# Side-chain swaps in a minibinder for an Hpt domain protein

The target is an Hpt domain-containing protein from Phenylobacterium.

Target sequence: MSETSNSSGKTVDFAYLERFAAGDRGVVREVLELFLQQAAIWAPQLEGAPTGWRDVAHTIKGAARGVGAGVLGDLCEAAETEGETALPAMQQGLDRAVAEIEAYLAQA

Starting binder: SQREAAVMSLLLILARLIIQAFGDTPEENAEFKIKMKAAGSKEEQAALSKKFFADSKSTDIAMKNRVFRLFDKIVSL

Backbone model:
Amino acid sequence: MSETSNSSGKTVDFAYLERFAAGDRGVVREVLELFLQQAAIWAPQLEGAPTGWRDVAHTIKGAARGVGAGVLGDLCEAAETEGETALPAMQQGLDRAVAEIEAYLAQA
Amino acid sequence: SQREAAVMSLLLILARLIIQAFGDTPEENAEFKIKMKAAGSKEEQAALSKKFFADSKSTDIAMKNRVFRLFDKIVSL
């Protein structure tokens, strides 16, 4: 399928969670909704690179990889390694993952 | 067995997502993660998770109930 889950522009692999959930769309949706709630907590914690932002990046890295947001996970790892100069790219990656998850959840 | 392993992996994913929302201390969070990884069955993982939520000081009862039901649903897969 040329229209596989690897569509242009996507950073979240939704098939990842779907494989674990054995076709239960409700489980996938609930897990992703929890990710969105956590993202709303994480995003302000990164503003202005406050003390502890690397701990937040570490937390997002694990969560992102867990839900199939590997690109975001890699951006988090880069920020942990390279420091503040990589933080804007991680923040943009978080915003992108959130938008993709919101679009996924908007489909019935 | 592959199905149980997939369910256990999903329970670990969910546990990781919710520790920041419901964990009371870093020490309790770390202990919960260790116990979840060491659990020998999906039923043990579910019991550990339900205890973690029951012990949480969070006042968001609606969210606790939602997550509680999600763990039950995942175990039933």

All structures and outcomes here are computed predictions, untested by experiment.

## Helix 1 and the target's G62 and F20

Problem 1. True or false: swapping R to E at binder position 16 is predicted to improve binding over the reference, meaning the best design so far, here the starting binder.

Solution. True, and the variant becomes the reference. R16, on binder helix 1, rests against target G62, which E16 only grazes. The shorter, acidic side chain may suit these surroundings better, but the contacts do not explain the gain.

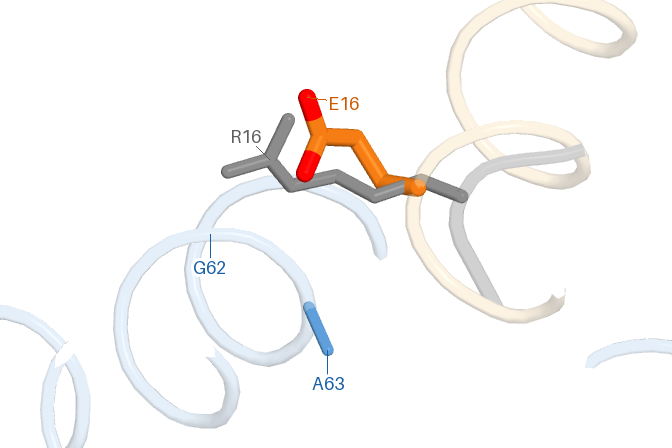
R to E at position 16 near target G62 and A63, with the old side chain gray, the new one orange and target residues blue. Only one of the repeated predictions is pictured each time, with dashes for its possible hydrogen bonds; the text counts only contacts that most of the models share.

Problem 2. With A to D at position 6 and L to A at position 10, is the binder predicted to be stronger or weaker than the reference?

Solution. Much weaker in the prediction. In the reference, both residues touch target F20, and L10 also reaches target A21. The variant cannot be placed reliably. Lost hydrophobic bulk is a plausible cause, though the two swaps are not separated.

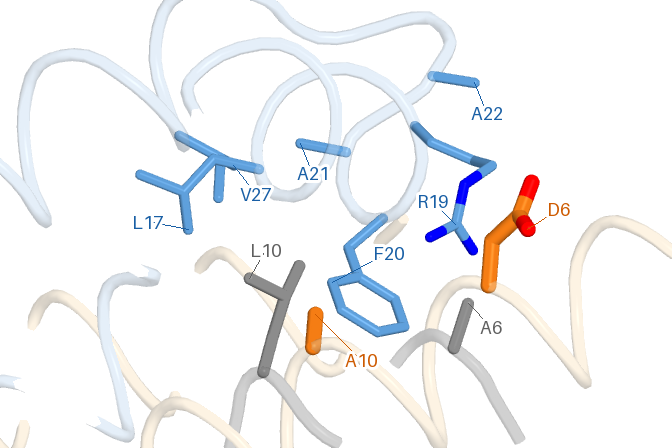
L to A at position 10 and A to D at position 6, near target F20, A21 and V27.

Problem 3. Which way does predicted affinity move with A to N at position 6 and F to I at position 71?

Solution. Upward, and both swaps enter the reference. N6 lies against target F20 as alanine does, while position 71, on helix 4, has no lasting target contact with either residue. Binder I13, L70 and I74 lose some packing, so the contacts leave the gain unexplained.

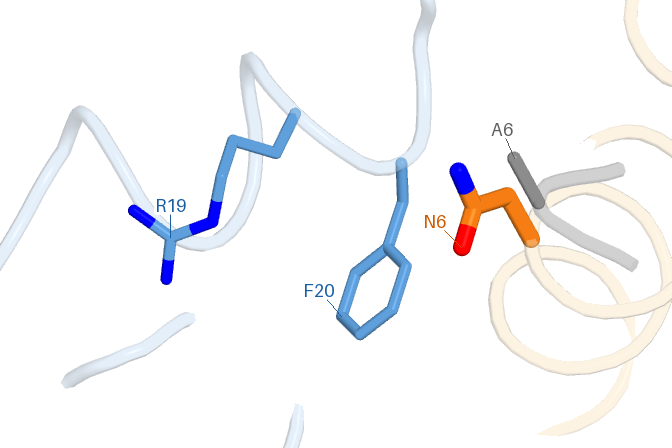
A to N at position 6, beside target R19 and F20.

## The binder's tail and the ends of helix 1

Problem 4. Rate N to Y at position 6 with L to E at position 77 for predicted binding: helps, hurts or neutral?

Solution. It hurts greatly. Y6 keeps the contact with target F20. L77, at the binder's tail, covers target A21, D24 and V27, whereas E77 meets only D24, bringing two negative charges together. Repulsion and lost packing probably contribute, although Y6 may share the blame.

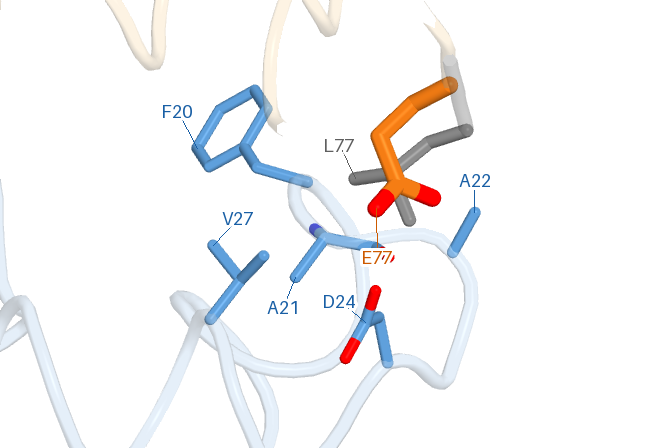
L to E at position 77, near target A21, D24 and V27.

Problem 5. Say what Q to K at position 20 with L to A at position 77 does to predicted affinity.

Solution. It lowers it sharply. Binder K20 still touches target T59 but lacks glutamine's hydrogen bond to it. A77 gives up leucine's packing and just brushes target D24. Either loss could matter.

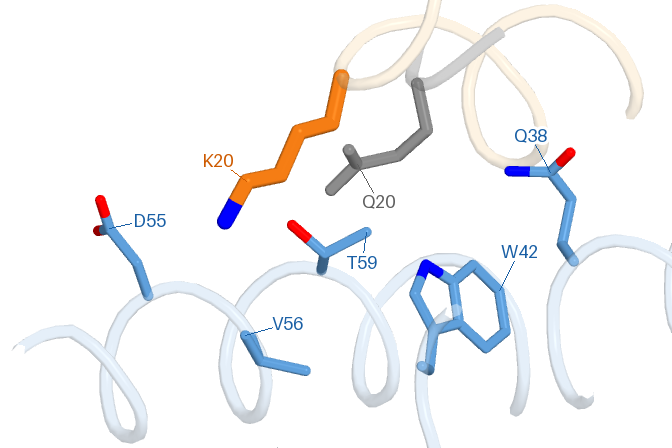
Q to K at position 20, near target Q38, W42 and T59.

Problem 6. Could you assess whether I to V at position 74 with L to R at position 77 predicts a better or a worse binder?

Solution. A far worse one. Position 74 skims target V27 either way. R77 forms a salt bridge with target D24, hydrogen-bonds to the backbone of target A21 and still touches V27. These polar bonds may be a poor substitute for leucine's hydrophobic surface, but the valine's share is unknown.

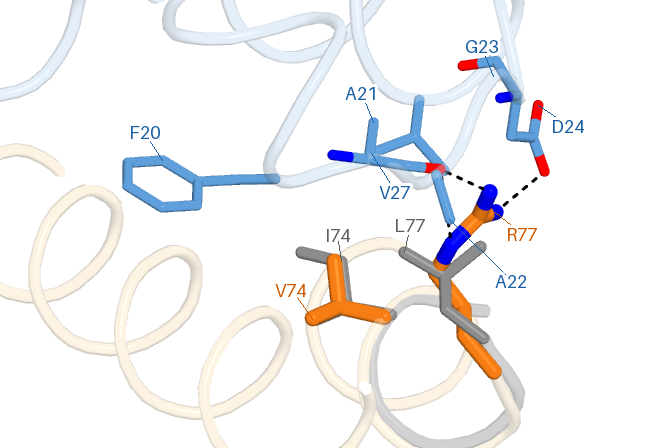
L to R at position 77 and I to V at position 74, near target A21, D24 and V27.

## Around the target's F20 and V27

Problem 7. True or false: N to D at position 6 with S to Q at position 9 is expected to outperform the reference in binding.

Solution. False: the two roughly tie, and the reference stays. Both positions lean on target F20 before and after, and binder I74 gains packing against target V27. This edge of the F20 patch appears to accept several polar side chains, which casts suspicion on the loss of L10 in step 2.

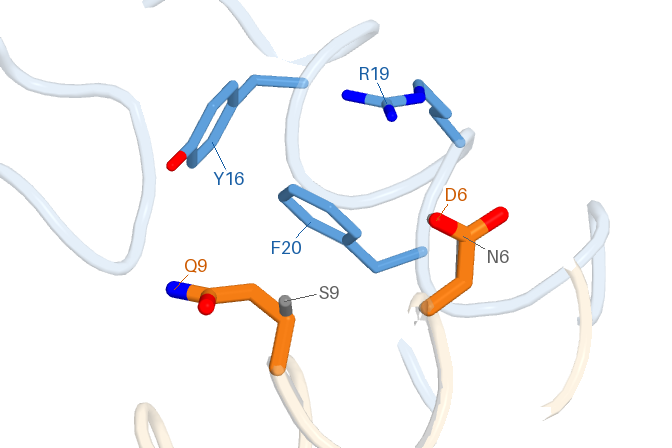
N to D at position 6 and S to Q at position 9, near target Y16, R19 and F20.

Problem 8. Which better describes the prediction for L to F at position 14 with K to R at position 73: stronger or weaker binding than the reference?

Solution. Weaker, by a wide margin. F14 presses on target L34, which leucine hardly reaches. R73 keeps lysine's salt bridge to target D24 and its contact with V27, adding G26. The contacts show no obvious fault, though the larger ring might crowd the interface.

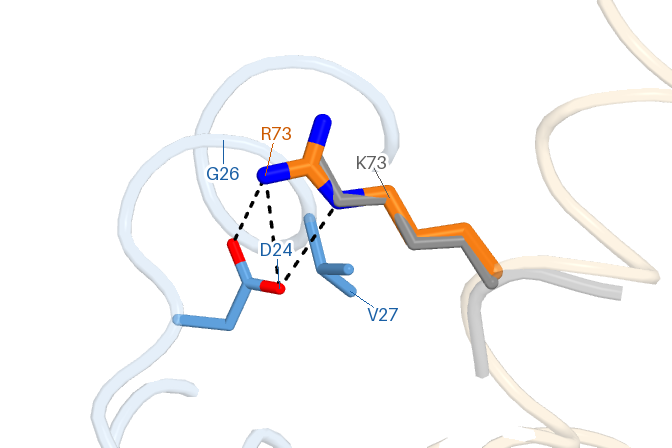
K to R at position 73, near target D24, G26 and V27.

## The middle of the interface and the target's Q38

Problem 9. In which direction does modelled affinity move with L to Y at position 70?

Solution. Steeply downward. L70, on helix 4, sits against target E30, and with tyrosine the binder has no dependable placement. This swap acts alone, suggesting that the site cannot accommodate a large ring with a polar tip.

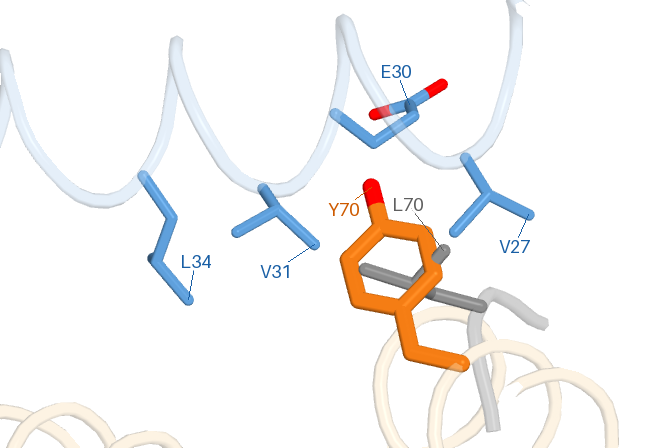
L to Y at position 70, near target V27, E30, V31 and L34.

Problem 10. Rate S to A at position 9 with I to H at position 13: does it help predicted binding, hurt it or do neither?

Solution. It hurts. A9 stays against target F20. H13 retains isoleucine's contacts with target F20 and G66 and adds packing and a hydrogen bond to target Y16. Burying a polar ring here may cost more than that bond repays, though the swaps are not tested apart.

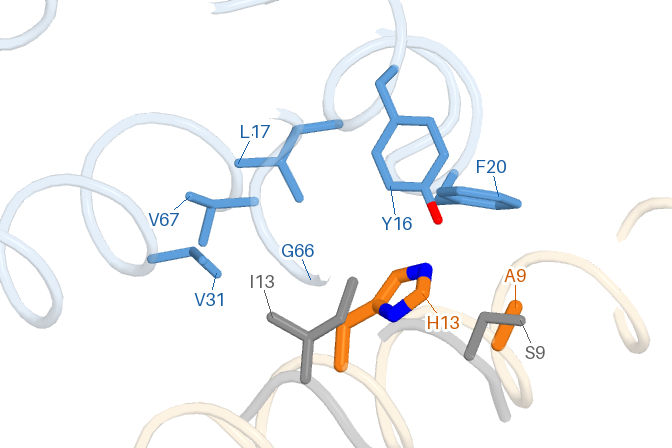
I to H at position 13 and S to A at position 9, near target Y16, F20 and G66.

Problem 11. Say what L to W at position 17 with L to R at position 70 does to computed affinity.

Solution. It lowers it greatly. In the reference, binder L17 meets target F35 and L70 meets target E30. The variant has no trustworthy bound arrangement. Tryptophan may be too bulky, and arginine may fit poorly despite the nearby acid.

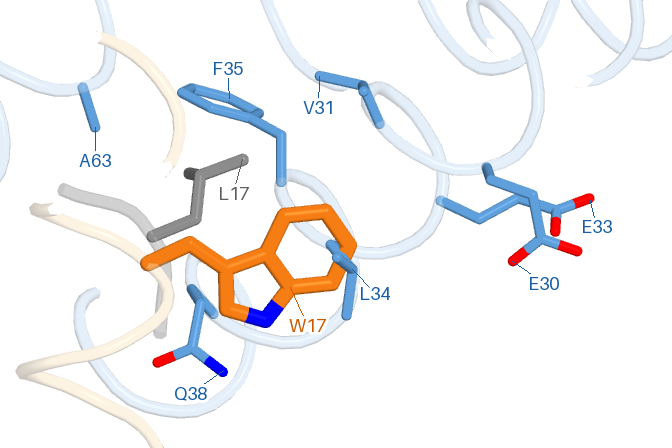
L to W at position 17, with the variant overlaid on the reference's pose, near target V31, L34 and F35.

Problem 12. Could you judge whether S to Q at position 9 with Q to A at position 20 predicts a better or a worse binder?

Solution. A better one, which becomes the reference. Q9 remains on target F20. Binder A20 gives up glutamine's hydrogen bond to target T59 but nestles against Q38 and W42, with a backbone hydrogen bond to Q38. Binder I13 and I74 regain packing on target L17 and V27, respectively. The small alanine may allow closer seating; Q9's presence in the tie of step 7 supports this without proving it.

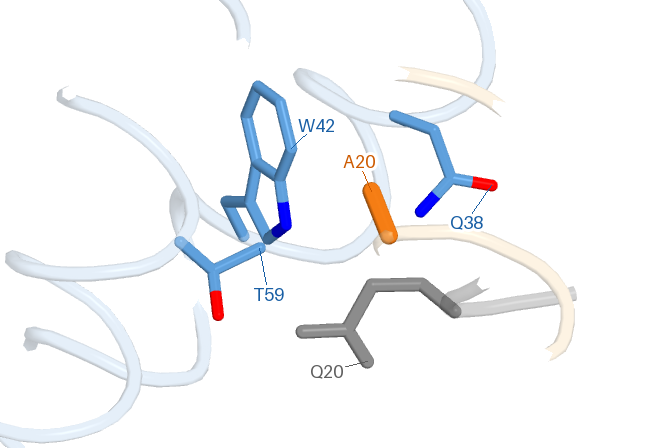
Q to A at position 20, near target Q38, W42 and T59.

## Along the target's V27 to Q37 stretch, and helix 2

Problem 13. True or false: L to Q at position 14 with K to H at position 73 is predicted to bind better than the reference.

Solution. False, it falls far short. Q14 only grazes target V31 and L34. H73 stays on target V27 but trades lysine's salt bridge, now with target E30, for a hydrogen bond to D24. Lost hydrophobicity at 14 or lost charge at 73 could be responsible.

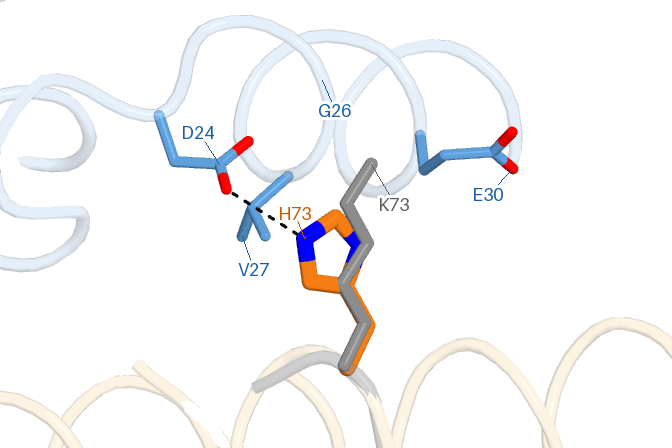
K to H at position 73, near target D24, V27 and E30.

Problem 14. Is the variant with I to A at position 34 expected to bind more strongly or more weakly than the reference?

Solution. Neither: it is about equivalent and is not kept. This helix 2 position makes no steady target contact with either side chain, which may explain its tolerance. Binder K73 switches its salt bridge from target E30 to D24.

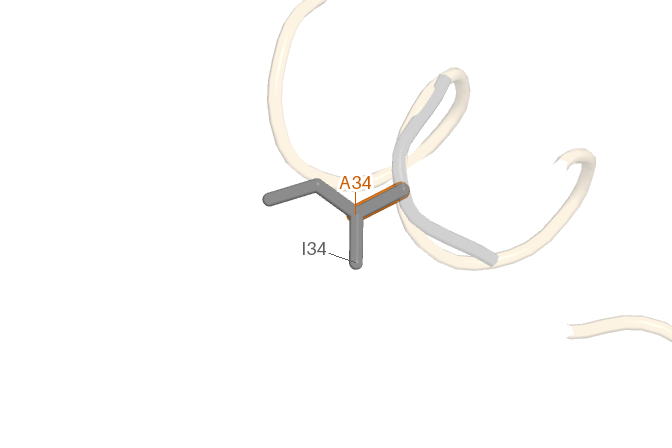
I to A at position 34, with no target residue close enough to draw.

Problem 15. Where does predicted affinity go with L to F at position 14 and M to T at position 63?

Solution. Far downward. F14 again presses on target L34. T63 hydrogen-bonds to target Q37 but loses methionine's packing on L34 and Q37, and binder V67 also leaves L34. Helix 4 seems to lose a hydrophobic foothold, and either swap could cause that.

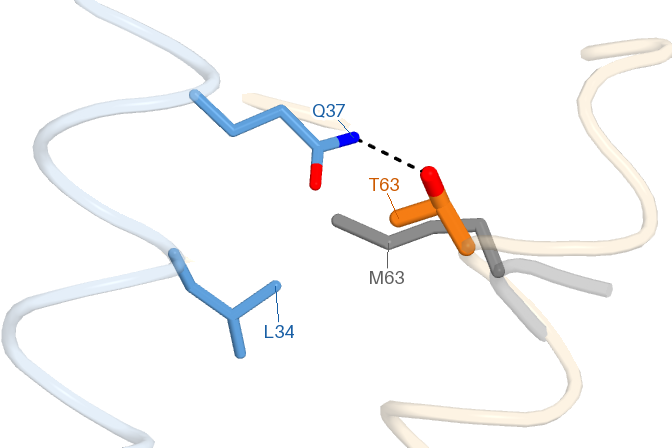
M to T at position 63, beside target L34 and Q37.

Problem 16. Rate V to F at position 7 with L to T at position 17 for modelled binding: helpful, harmful or neutral?

Solution. Very harmful. F7 reaches target A22, where valine only brushes target F20. T17 touches target L34 in place of V31 and F35, and binder L77 loses target A21 and V27. Threonine may be too short and polar for this patch, though F7 could also shift the binder.

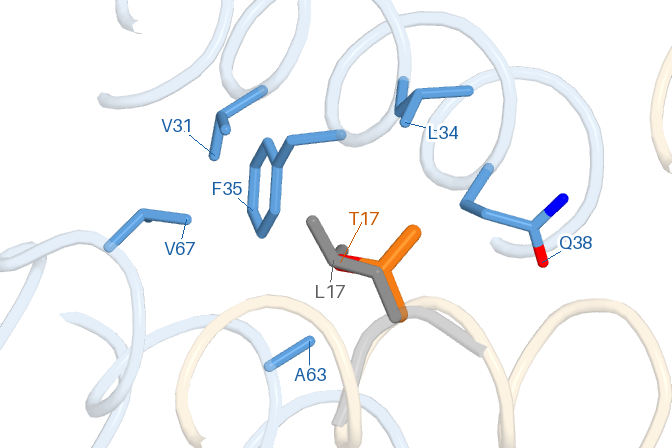
L to T at position 17, near target V31, L34 and F35.

Problem 17. Say what L to A at position 17 does to expected affinity.

Solution. It lowers it severely. Like threonine, alanine meets target L34 and misses V31 and F35. This lone swap shows that the position matters, probably because leucine is long enough to reach those hydrophobic side chains.

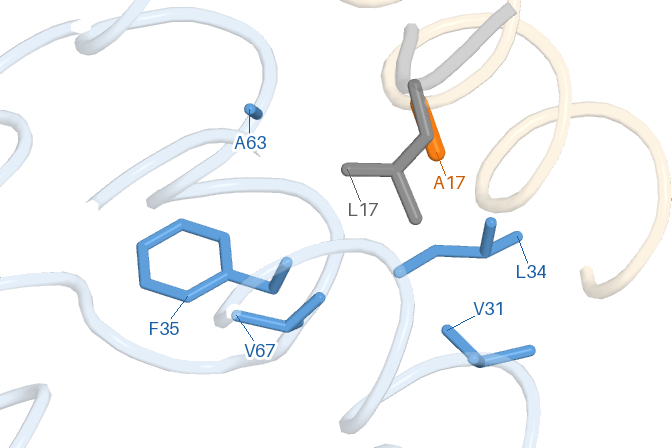
L to A at position 17, near target V31, L34 and F35.

## The edges of the interface

Problem 18. Could you assess whether I to D at position 34 with K to R at position 73 predicts a better or a worse binder?

Solution. Neither: it is comparable, and the reference stays. Binder D34 has no lasting target contact. R73 remains on target V27 and pairs with D24 instead of E30, while binder R66 picks up E30. Arginine seems acceptable here, pointing to F14 as the likelier problem in step 8.

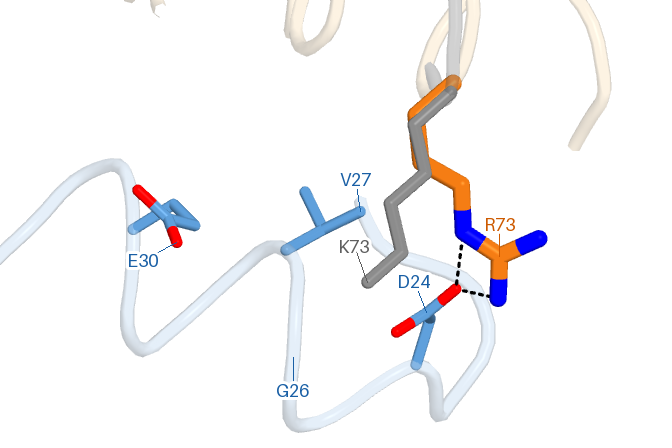
K to R at position 73, near target D24, V27 and E30.

Problem 19. True or false: N to D at position 6 with A to R at position 21 is predicted to outperform the reference in binding.

Solution. False: they are about level, and neither swap is kept. D6 stays on target F20. R21 skims target Q37, Q38 and I41, where alanine skims only Q38. Binder M63 and R66 lose their contacts with target Q37 at no evident net cost.

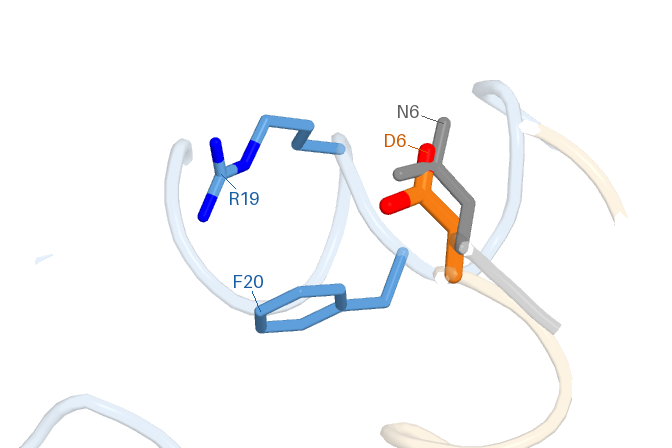
N to D at position 6, beside target R19 and F20.

## The whole interface

The best design comes from step 12 and is predicted to bind far better than the start. It carries N6, Q9, E16, A20 and I71.

Its sequence: SQREANVMQLLLILAELIIAAFGDTPEENAEFKIKMKAAGSKEEQAALSKKFFADSKSTDIAMKNRVFRLIDKIVSL

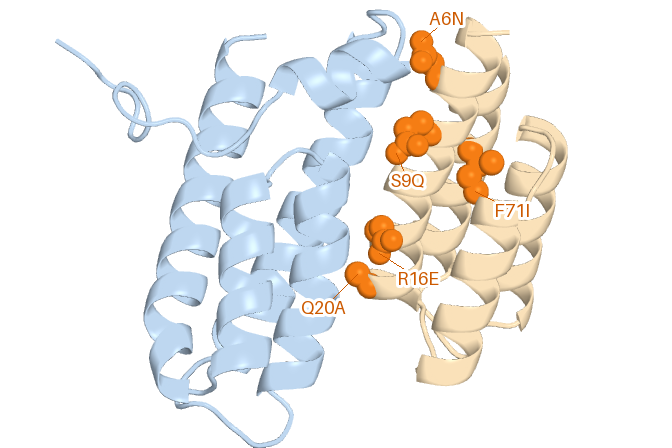
The final complex, with the target pale blue, the binder pale orange and side chains that differ from the start as orange spheres.

The predictions favor a binder that presents medium-sized hydrophobic side chains along helices 1 and 4. The clearest cases, each tested alone, are binder L17 against target V31 and F35, and binder L70 against target E30. Paired swaps also support keeping L10 and I13 on target F20, L14 and M63 near target L34, and L77 over target A21, D24 and V27.

Around this core, the predictions favor glutamate over arginine at binder position 16 and, less certainly, alanine at 20 beside target Q38 and W42. A positive side chain at 73 appears to suit the target's acidic D24 and E30. Binder position 6 accepts asparagine or aspartate, and 34 tolerates change.

The swaps to avoid are those that shrink the core residues, replace them with bulky rings or make them polar. Variants that trade hydrophobic side chains for new hydrogen bonds or salt bridges at positions 13, 63 and 77 are all predicted to bind more weakly.